# Designing a minibinder against a DUF7768 domain-containing protein

The target is a DUF7768 domain-containing protein.

Target sequence: MAEILTCQTLTPRQMRRVILESPYAGDIVRNVAYARACVKDALLRGEAPLVSHLLYTQPGILDDNVQRERAHGINAGHAWMHLADAVVVYTDRGISAGMEAGISMARFNGVPVEYRSGITYQVGGADYLAGYRR

Starting binder sequence: MSVEERRRERRRRRRERIKKNPKPWLKDAKKFKKAIETSSDPEIVDIAAVVFDQYKAAFAEVARDGDASEEVVEFVRQ

Structure prediction before any mutation:
Amino acid sequence: MAEILTCQTLTPRQMRRVILESPYAGDIVRNVAYARACVKDALLRGEAPLVSHLLYTQPGILDDNVQRERAHGINAGHAWMHLADAVVVYTDRGISAGMEAGISMARFNGVPVEYRSGITYQVGGADYLAGYRR
Amino acid sequence: MSVEERRRERRRRRRERIKKNPKPWLKDAKKFKKAIETSSDPEIVDIAAVVFDQYKAAFAEVARDGDASEEVVEFVRQ
């Protein structure tokens, strides 16, 4: 019985690889909190989300305030399109120009686009947000 | 199937989709061209330029096939 339940766990090959689109620029504090909730939603669906706007923008990686570095990170995120099973667009905070570009690149690469909403999220709390105060 | 074989197959399917119905593809390409020309946001300009170059390359491939629509051929000539 217990071994059968363990065998029902998703393997890496069974997990759909998805590129996750959500806002980042603007109200970064709220957008990051929202994006993290969207990542959790995708993981709970059994998907493997790639969330470049939460990864490449971390301290010590690429500086989103430097034009060349911001463009590099976006290009790196888009390079994953040829391996993605879908682009998933979370719409609760609108669709930004960067998200629209991601949708267009999905079309260009023949990757399905799925739209999602109704994600609740919390702002503040964790120490990781302390650095976003101006 | 190798990564390169998968890339070739995706390019072939894309060419066939553009031949079958070019209008949505041309609309997107023109949108990104306009963003390059008019946007004051460097992120948008950089993204739009990369995307537009890929559309141009895809349309050029379709135009070389000899059965492309006049809309695609005219776009490439610009």

All structures and outcomes described here are computed predictions, and none has been checked by experiment.

## Trial 1: R10N/R14M/V51A

These changes remove positive charges from the binder's first helix and shorten a valine in its third. The starting design, which serves as the baseline, has no reliable placement on the target, so the old residues have no assignable contacts. The variant is a poorer predicted binder and is set aside. Its placement is also uncertain, leaving no structural explanation.

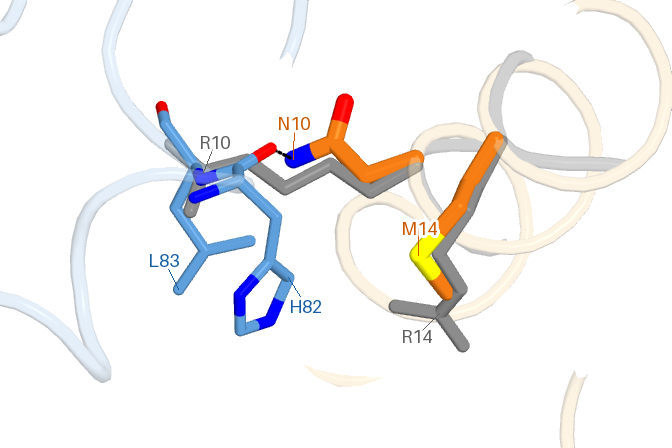
R10N/R14M near target H82 and L83, with the old binder superimposed on the new pose, old side chains in gray, new ones in orange and target residues in blue. In every panel, a dashed line is a polar contact in that particular model; the description keeps to bonds found in a majority of the models.

## Trial 2: Q54M/Y55T

In the binder's third helix, polar Q54 becomes methionine and aromatic Y55 becomes threonine. Neither original residue has a known partner. Predicted binding is poorer, so the baseline stands. With the complex still ill defined, contacts cannot show why.

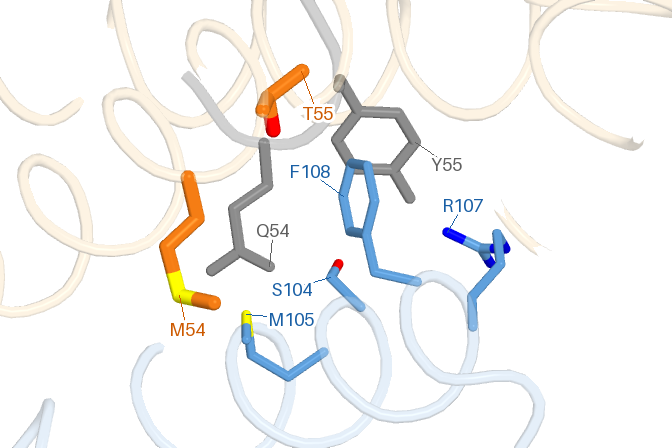
Q54M/Y55T beside target S104, M105, R107 and F108.

## Trial 3: W25D/E43D/Q54H

Aspartate replaces W25 in the binder's second helix, while in the third E43 is shortened and Q54 becomes histidine. Their earlier contacts are unknown. The combination is predicted to destabilize the complex and is dropped. No dependable arrangement emerges from which to infer a cause.

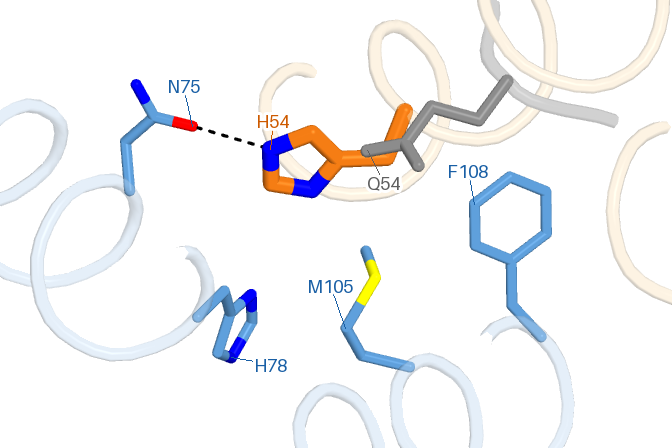
Q54H with target N75, H78, M105 and F108.

## Trial 4: F32H/I44V

Binder F32, in the second helix, takes a smaller, polar ring, and I44, in the third, loses a methyl group. Neither has an established contact in the baseline. The result is a far better predicted binder and becomes the new baseline.

The binder now has a defined position, with H32 grazing target S104 and V44 just reaching target A97. Histidine may suit a neighboring hydroxyl better than phenylalanine does, and smaller side chains may let the helices approach. Such light contacts do not fully explain so large a gain, however, and neither change can be credited alone.

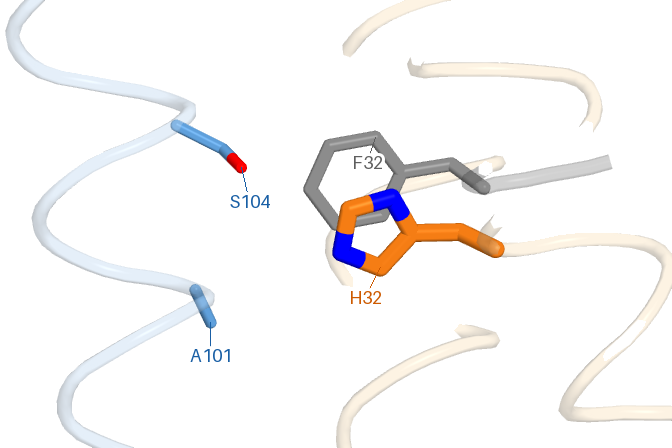
F32H next to target A101 and S104.

## Trial 5: V50I/Q54K/Y55F

All these changes lie in the binder's third helix. V50 rests on target A71 and I74, and Y55 on target M105 and F108. Binder Q54 hydrogen-bonds to target N75 and H78 and lies against H78 and M105. Together the changes are predicted to stabilize the complex, and they join F32H/I44V in the baseline.

I50 keeps the same partners. K54 retains the bond to target N75, leaves H78 and lies along M105 and F108, while F55 meets target S104 and F108. Elsewhere, binder R17 bonds to the backbone of target R107, and binder P24 and D28 reach target R107 and S104, respectively. Binder V3 leaves target L83, and binder R6 moves away from both an attraction to target D85 and a like charge at target R17. Better nonpolar packing around target F108 plausibly contributes to the joint gain.

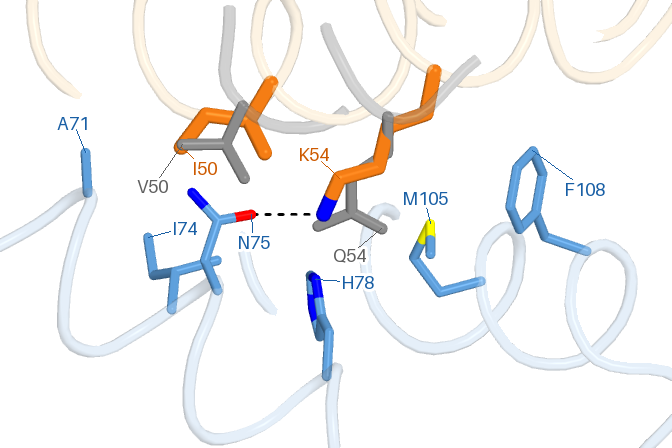
V50I/Q54K among target A71, I74, N75, H78, M105 and F108.

## Trial 6: R10G/I47Y

Glycine replaces binder R10, which leans on target H82, and tyrosine replaces I47, which sits against target I74, A97 and G98. This pair makes a poorer predicted binder and is not kept.

G10 has no lasting contact. Y47 additionally reaches target A101, and binder R14 bonds to the target F108 backbone, but binder R17 and P24 leave target R107 and K54 loses its bond to target N75. The larger ring may displace the binder, or glycine may weaken its first helix.

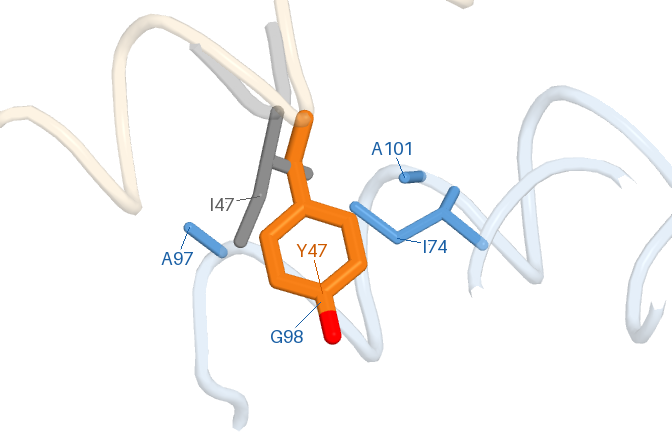
I47Y against target I74, A97, G98 and A101.

## Trial 7: E43Y/I50N

Binder E43 lies against target R70 and near the like charge of D64, while I50 covers target A71 and I74. With tyrosine and asparagine in their places, predicted binding is essentially unchanged, and the baseline stays.

Y43 touches target A25 and R70 and hydrogen-bonds to D64. N50 trades nonpolar packing for a hydrogen bond to target N75. Both positions may be tolerant, or a gain at one may offset a loss at the other.

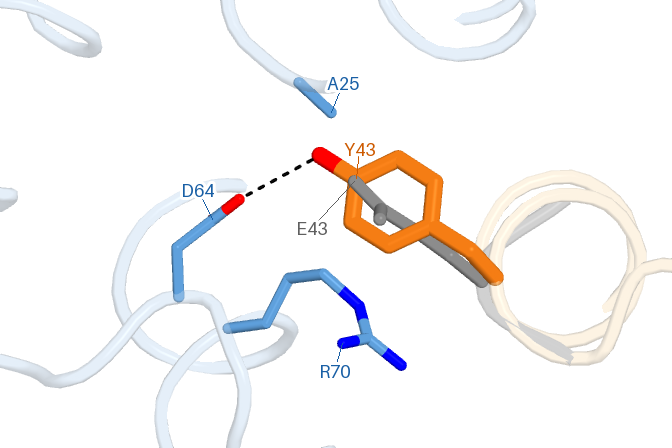
E43Y with target A25, D64 and R70.

## Trial 8: R10T/V44Y

Threonine takes the place of binder R10, beside target H82, and tyrosine that of V44, on target A97. The changes are predicted to destabilize the complex greatly and are discarded.

T10 touches target N109, and Y44 still meets A97. The first helix gains contacts with target H82, L83 and F108, but binder R17 and P24 release target R107, and K54 loses its bond to target N75. A likely reading is that tyrosine is too bulky for the close approach to A97, though its effect is not isolated.

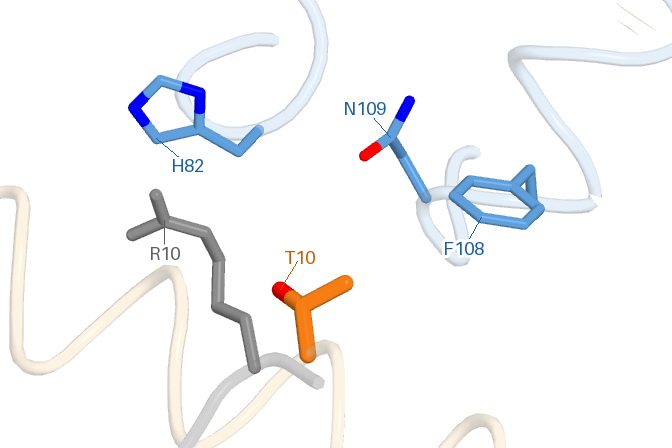
R10T near target H82, F108 and N109.

## Trial 9: R17D/W25F

Binder R17, which bonds to the target R107 backbone, has its charge reversed. W25, lying over target R107 and F108, receives a smaller ring. The variant is neither a better nor a poorer predicted binder, so the baseline is retained.

D17 makes no persistent contact and F25 only brushes its partners, while binder D28 gains a hydrogen bond to target S104. That bond may compensate, or the lost contacts may contribute little.

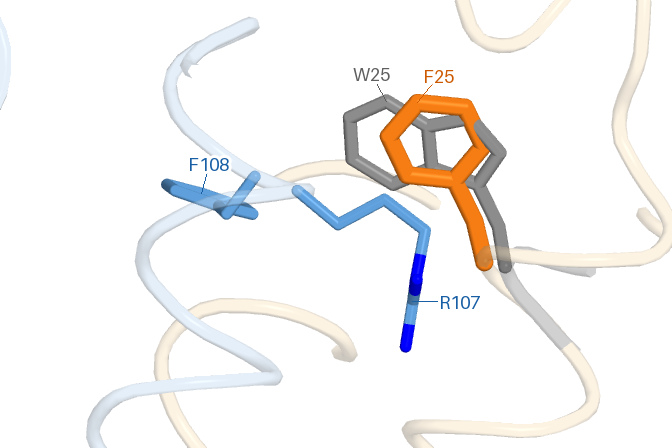
W25F beside target R107 and F108.

## Trial 10: P24E/E43R

Glutamate replaces binder P24, which touches target R107 from the second helix, and arginine replaces E43, near target D64 and R70. The predicted stability of the complex hardly moves, and neither change is adopted.

R43 forms a salt bridge with target D64 but brings its positive charge near R70, probably exchanging one repulsion for another. E24 only skims target R107. Among other adjustments, binder R14 and D28 gain hydrogen bonds while K54 loses its own.

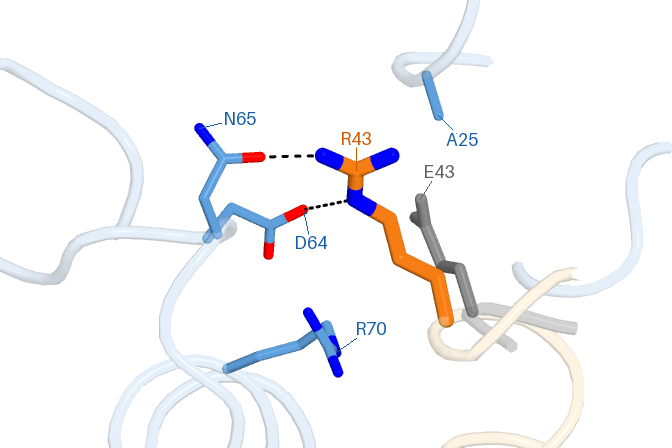
E43R among target A25, D64, N65 and R70.

## Trial 11: R14W/F55V

Binder R14 and F55 both touch target F108, and F55 also meets target S104. Putting tryptophan at the first position and valine at the second yields a far poorer predicted binder, which is set aside.

W14 contacts target F108 and G110 and bonds to the R107 backbone, whereas V55 keeps only F108. The binder shifts, gaining polar contacts but pulling R17 and P24 from target R107 and H32 from target E100. Added bulk at position 14, the missing ring at 55, or both may upset the fit.

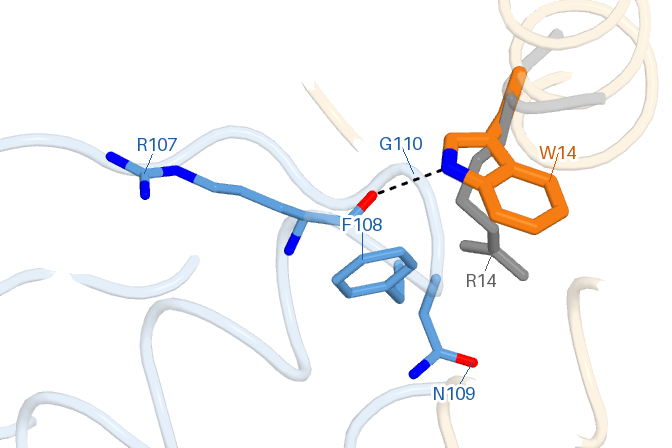
R14W near target R107, F108, N109 and G110, with the old binder superimposed on the new pose.

## Trial 12: R14M/K31Y/D46S

Each change removes a binder charge. R14 touches target F108, K31 forms a salt bridge with target E100, and D46 pairs with target R70 while touching Q67. The set is predicted to destabilize the complex and is not carried forward.

M14, Y31 and S46 still touch target F108, E100 and Q67, respectively, but the original salt bridges vanish, as does the hydrogen bond from binder R17. Lost charge pairing is a plausible cause, even though binder E43 now pairs with target R70.

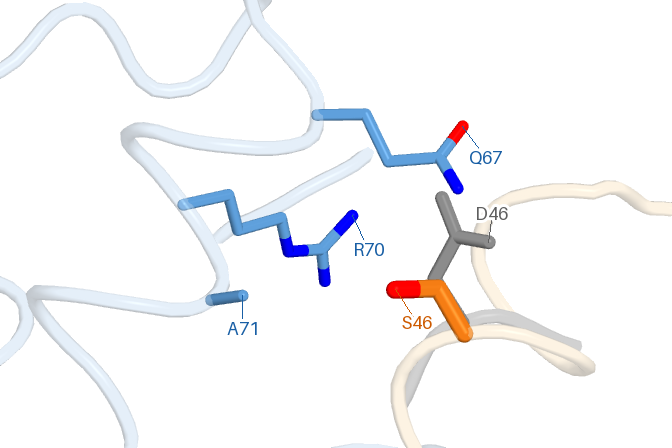
D46S beside target Q67, R70 and A71.

## Trial 13: K31E/E43Q

Binder K31, the partner of target E100, becomes acidic, and E43, near target D64 and R70, becomes neutral. The variant is a comparable predicted binder, leaving the baseline in place.

E31 disengages and binder D28 no longer rests on target S104, while Q43 stays against target R70 without repelling D64. Either the salt bridge at position 31 is dispensable, or the relief at 43 balances its loss.

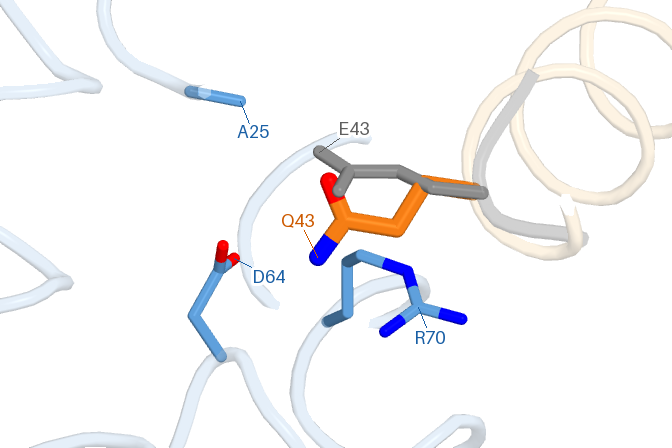
E43Q with target A25, D64 and R70.

## Trial 14: I47F/V51D

Phenylalanine replaces binder I47, on target I74, A97 and G98, and aspartate replaces V51, on target A101 and M105. A large destabilization is predicted, and the baseline holds.

The binder can no longer be placed reliably. Burying a carboxylate against alanine and methionine would strip it of water without supplying a partner, which makes V51D a natural suspect. The ring at 47 may also fit badly, as suggested for tyrosine in trial 6.

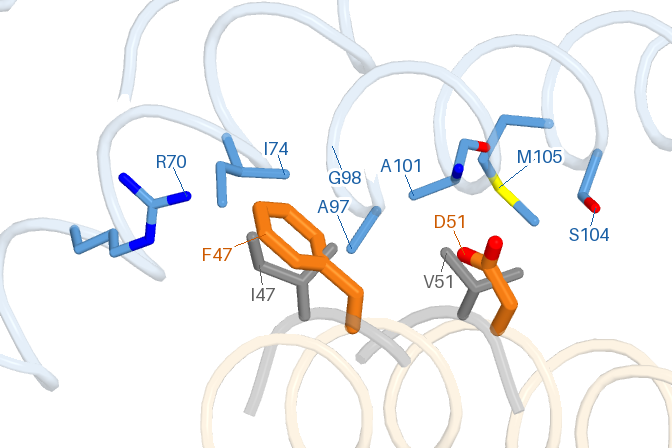
I47F/V51D with target I74, A97, G98, A101 and M105.

## Trial 15: E16R/R17D/V44T

Binder E16, which has no regular partner, and R17, which bonds to the target R107 backbone, both reverse charge. V44, on target A97, becomes threonine. This design is a much poorer predicted binder and is dropped.

Neither R16 nor D17 engages the target, and T44 remains on A97. Binder P24 leaves target R107, while binder R14 and D28 gain hydrogen bonds. These contacts hardly explain the loss. Since R17D is tolerated in trial 9, suspicion falls on a hydroxyl in the nonpolar site at 44, although E16R could act indirectly.

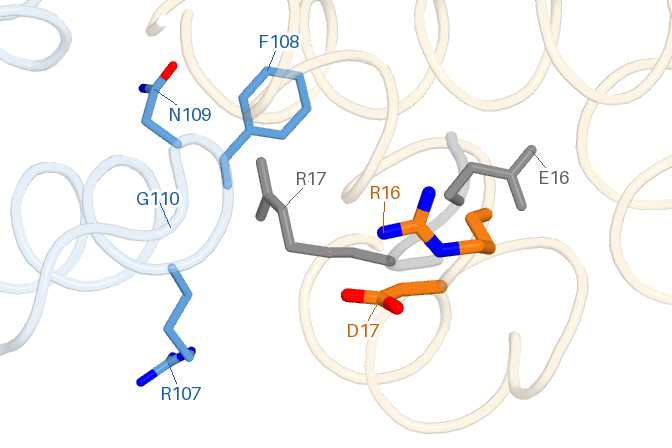
E16R/R17D shown with target R107, F108, N109 and G110.

## Trial 16: W25D/K54S

Binder W25 covers target R107 and F108, while K54 bonds to target N75 and runs along M105 and F108. Substituting aspartate and serine is predicted to destabilize the complex severely, so both changes are discarded.

D25 loses contact, and S54 scarcely reaches target N75 and M105. The binder shifts, gaining contacts at target R70 while its own R10, R14 and R17 lose theirs. Short polar side chains probably cannot replace the nonpolar cover over target M105 and F108.

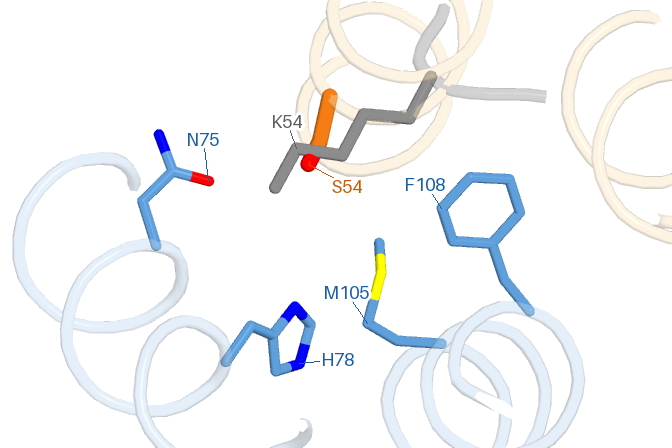
K54S among target N75, H78, M105 and F108.

## Trial 17: F55W/A58L

Both changes enlarge third-helix binder residues that touch target F108, with F55 also meeting target S104. Predicted binding is far poorer, and the baseline is kept.

W55 and L58 still contact target F108, but W55 loses S104. Binder R17, P24 and W25 all part from target R107, despite a new bond from D28 to target S104. The combined bulk may wedge the neighboring helices away from the target.

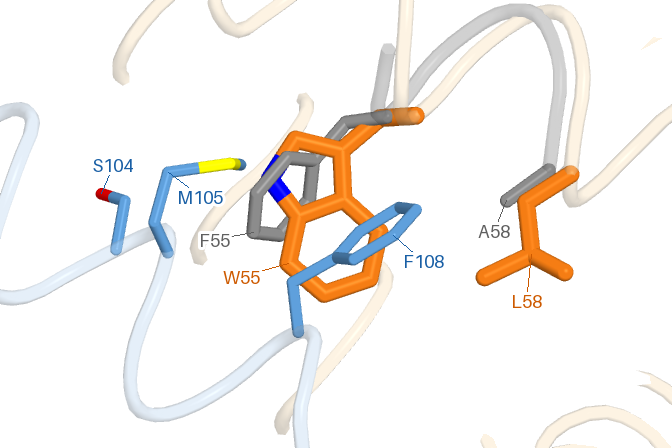
F55W/A58L against target S104, M105 and F108.

## Trial 18: R10V/E43R

Valine replaces binder R10, on target H82, and arginine replaces E43, near target D64 and R70. The complex is predicted to be about as stable as before, and the baseline remains.

R43 forms a salt bridge with target D64 and hydrogen-bonds to its backbone and to N65, but still lies near positive R70. V10 touches target N109, while binder R6 and R7 take over at target H82. Binder R17, P24 and K54 lose the same contacts as in trial 8, which suggests that those losses are affordable and strengthens the case against V44Y there.

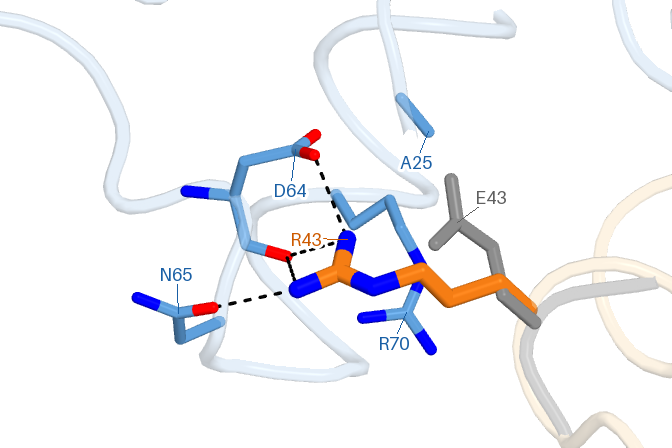
E43R beside target A25, D64, N65 and R70.

## Trial 19: W25Y/I50S/A58M

Binder W25 lies on target R107 and F108, I50 on target A71 and I74, and A58 on target F108. Changing them to tyrosine, serine and methionine leaves predicted binding about level, and none is adopted.

Y25 keeps target R107, S50 grazes N75 and M58 stays on F108. Binder R17 loses its hydrogen bond, while D28 and E43 gain contacts that may compensate. Position 58 apparently accepts a larger, flexible side chain, so size at that position alone is unlikely to explain trial 17.

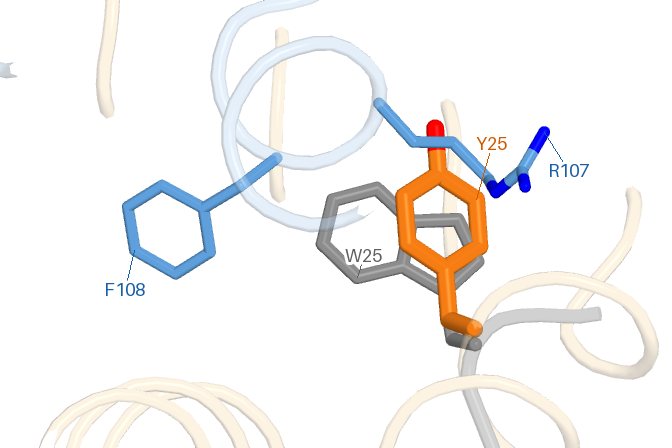
W25Y next to target R107 and F108.

## The final design and what the target favors

The best design is the baseline from trial 5. It carries F32H/I44V/V50I/Q54K/Y55F and is a far better predicted binder than the starting design.

Final binder sequence: MSVEERRRERRRRRRERIKKNPKPWLKDAKKHKKAIETSSDPEVVDIAAIVFDKFKAAFAEVARDGDASEEVVEFVRQ

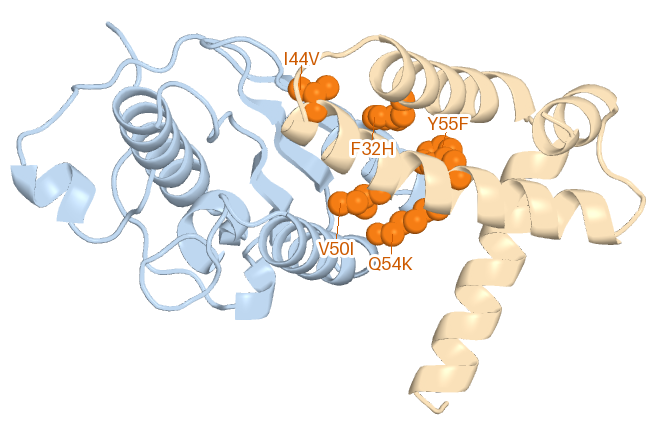
The final complex, with the target in pale blue, the binder in pale orange and side chains that differ from the start as orange spheres.

Because every trial combines changes, the preferences of single positions are inferred. The predictions favor a closely fitted, mostly nonpolar face on the binder's third helix: valine at 44 against target A97, isoleucine at 47 against I74, A97 and G98, and valine at 51 against A101 and M105. Around target F108, they favor a long side chain such as lysine at binder position 54, phenylalanine at 55 and an aromatic residue at 25. Polar contacts border this face, with binder H32 hydrogen-bonding to target S104 and binder D28 and D46 pairing with target R107 and R70.

Binder positions 10, 17, 24, 31, 43, 50 and 58 each accept some substitution, and extra polar contacts at 43 bring no net predicted gain. The predictions disfavor bulk or polarity at 44, aromatic rings at 47, charge at 51, and removing the charges at 14, 31 and 46 together. They likewise argue against short polar residues at 25 and 54, and against either shrinking or enlarging the phenylalanine at 55.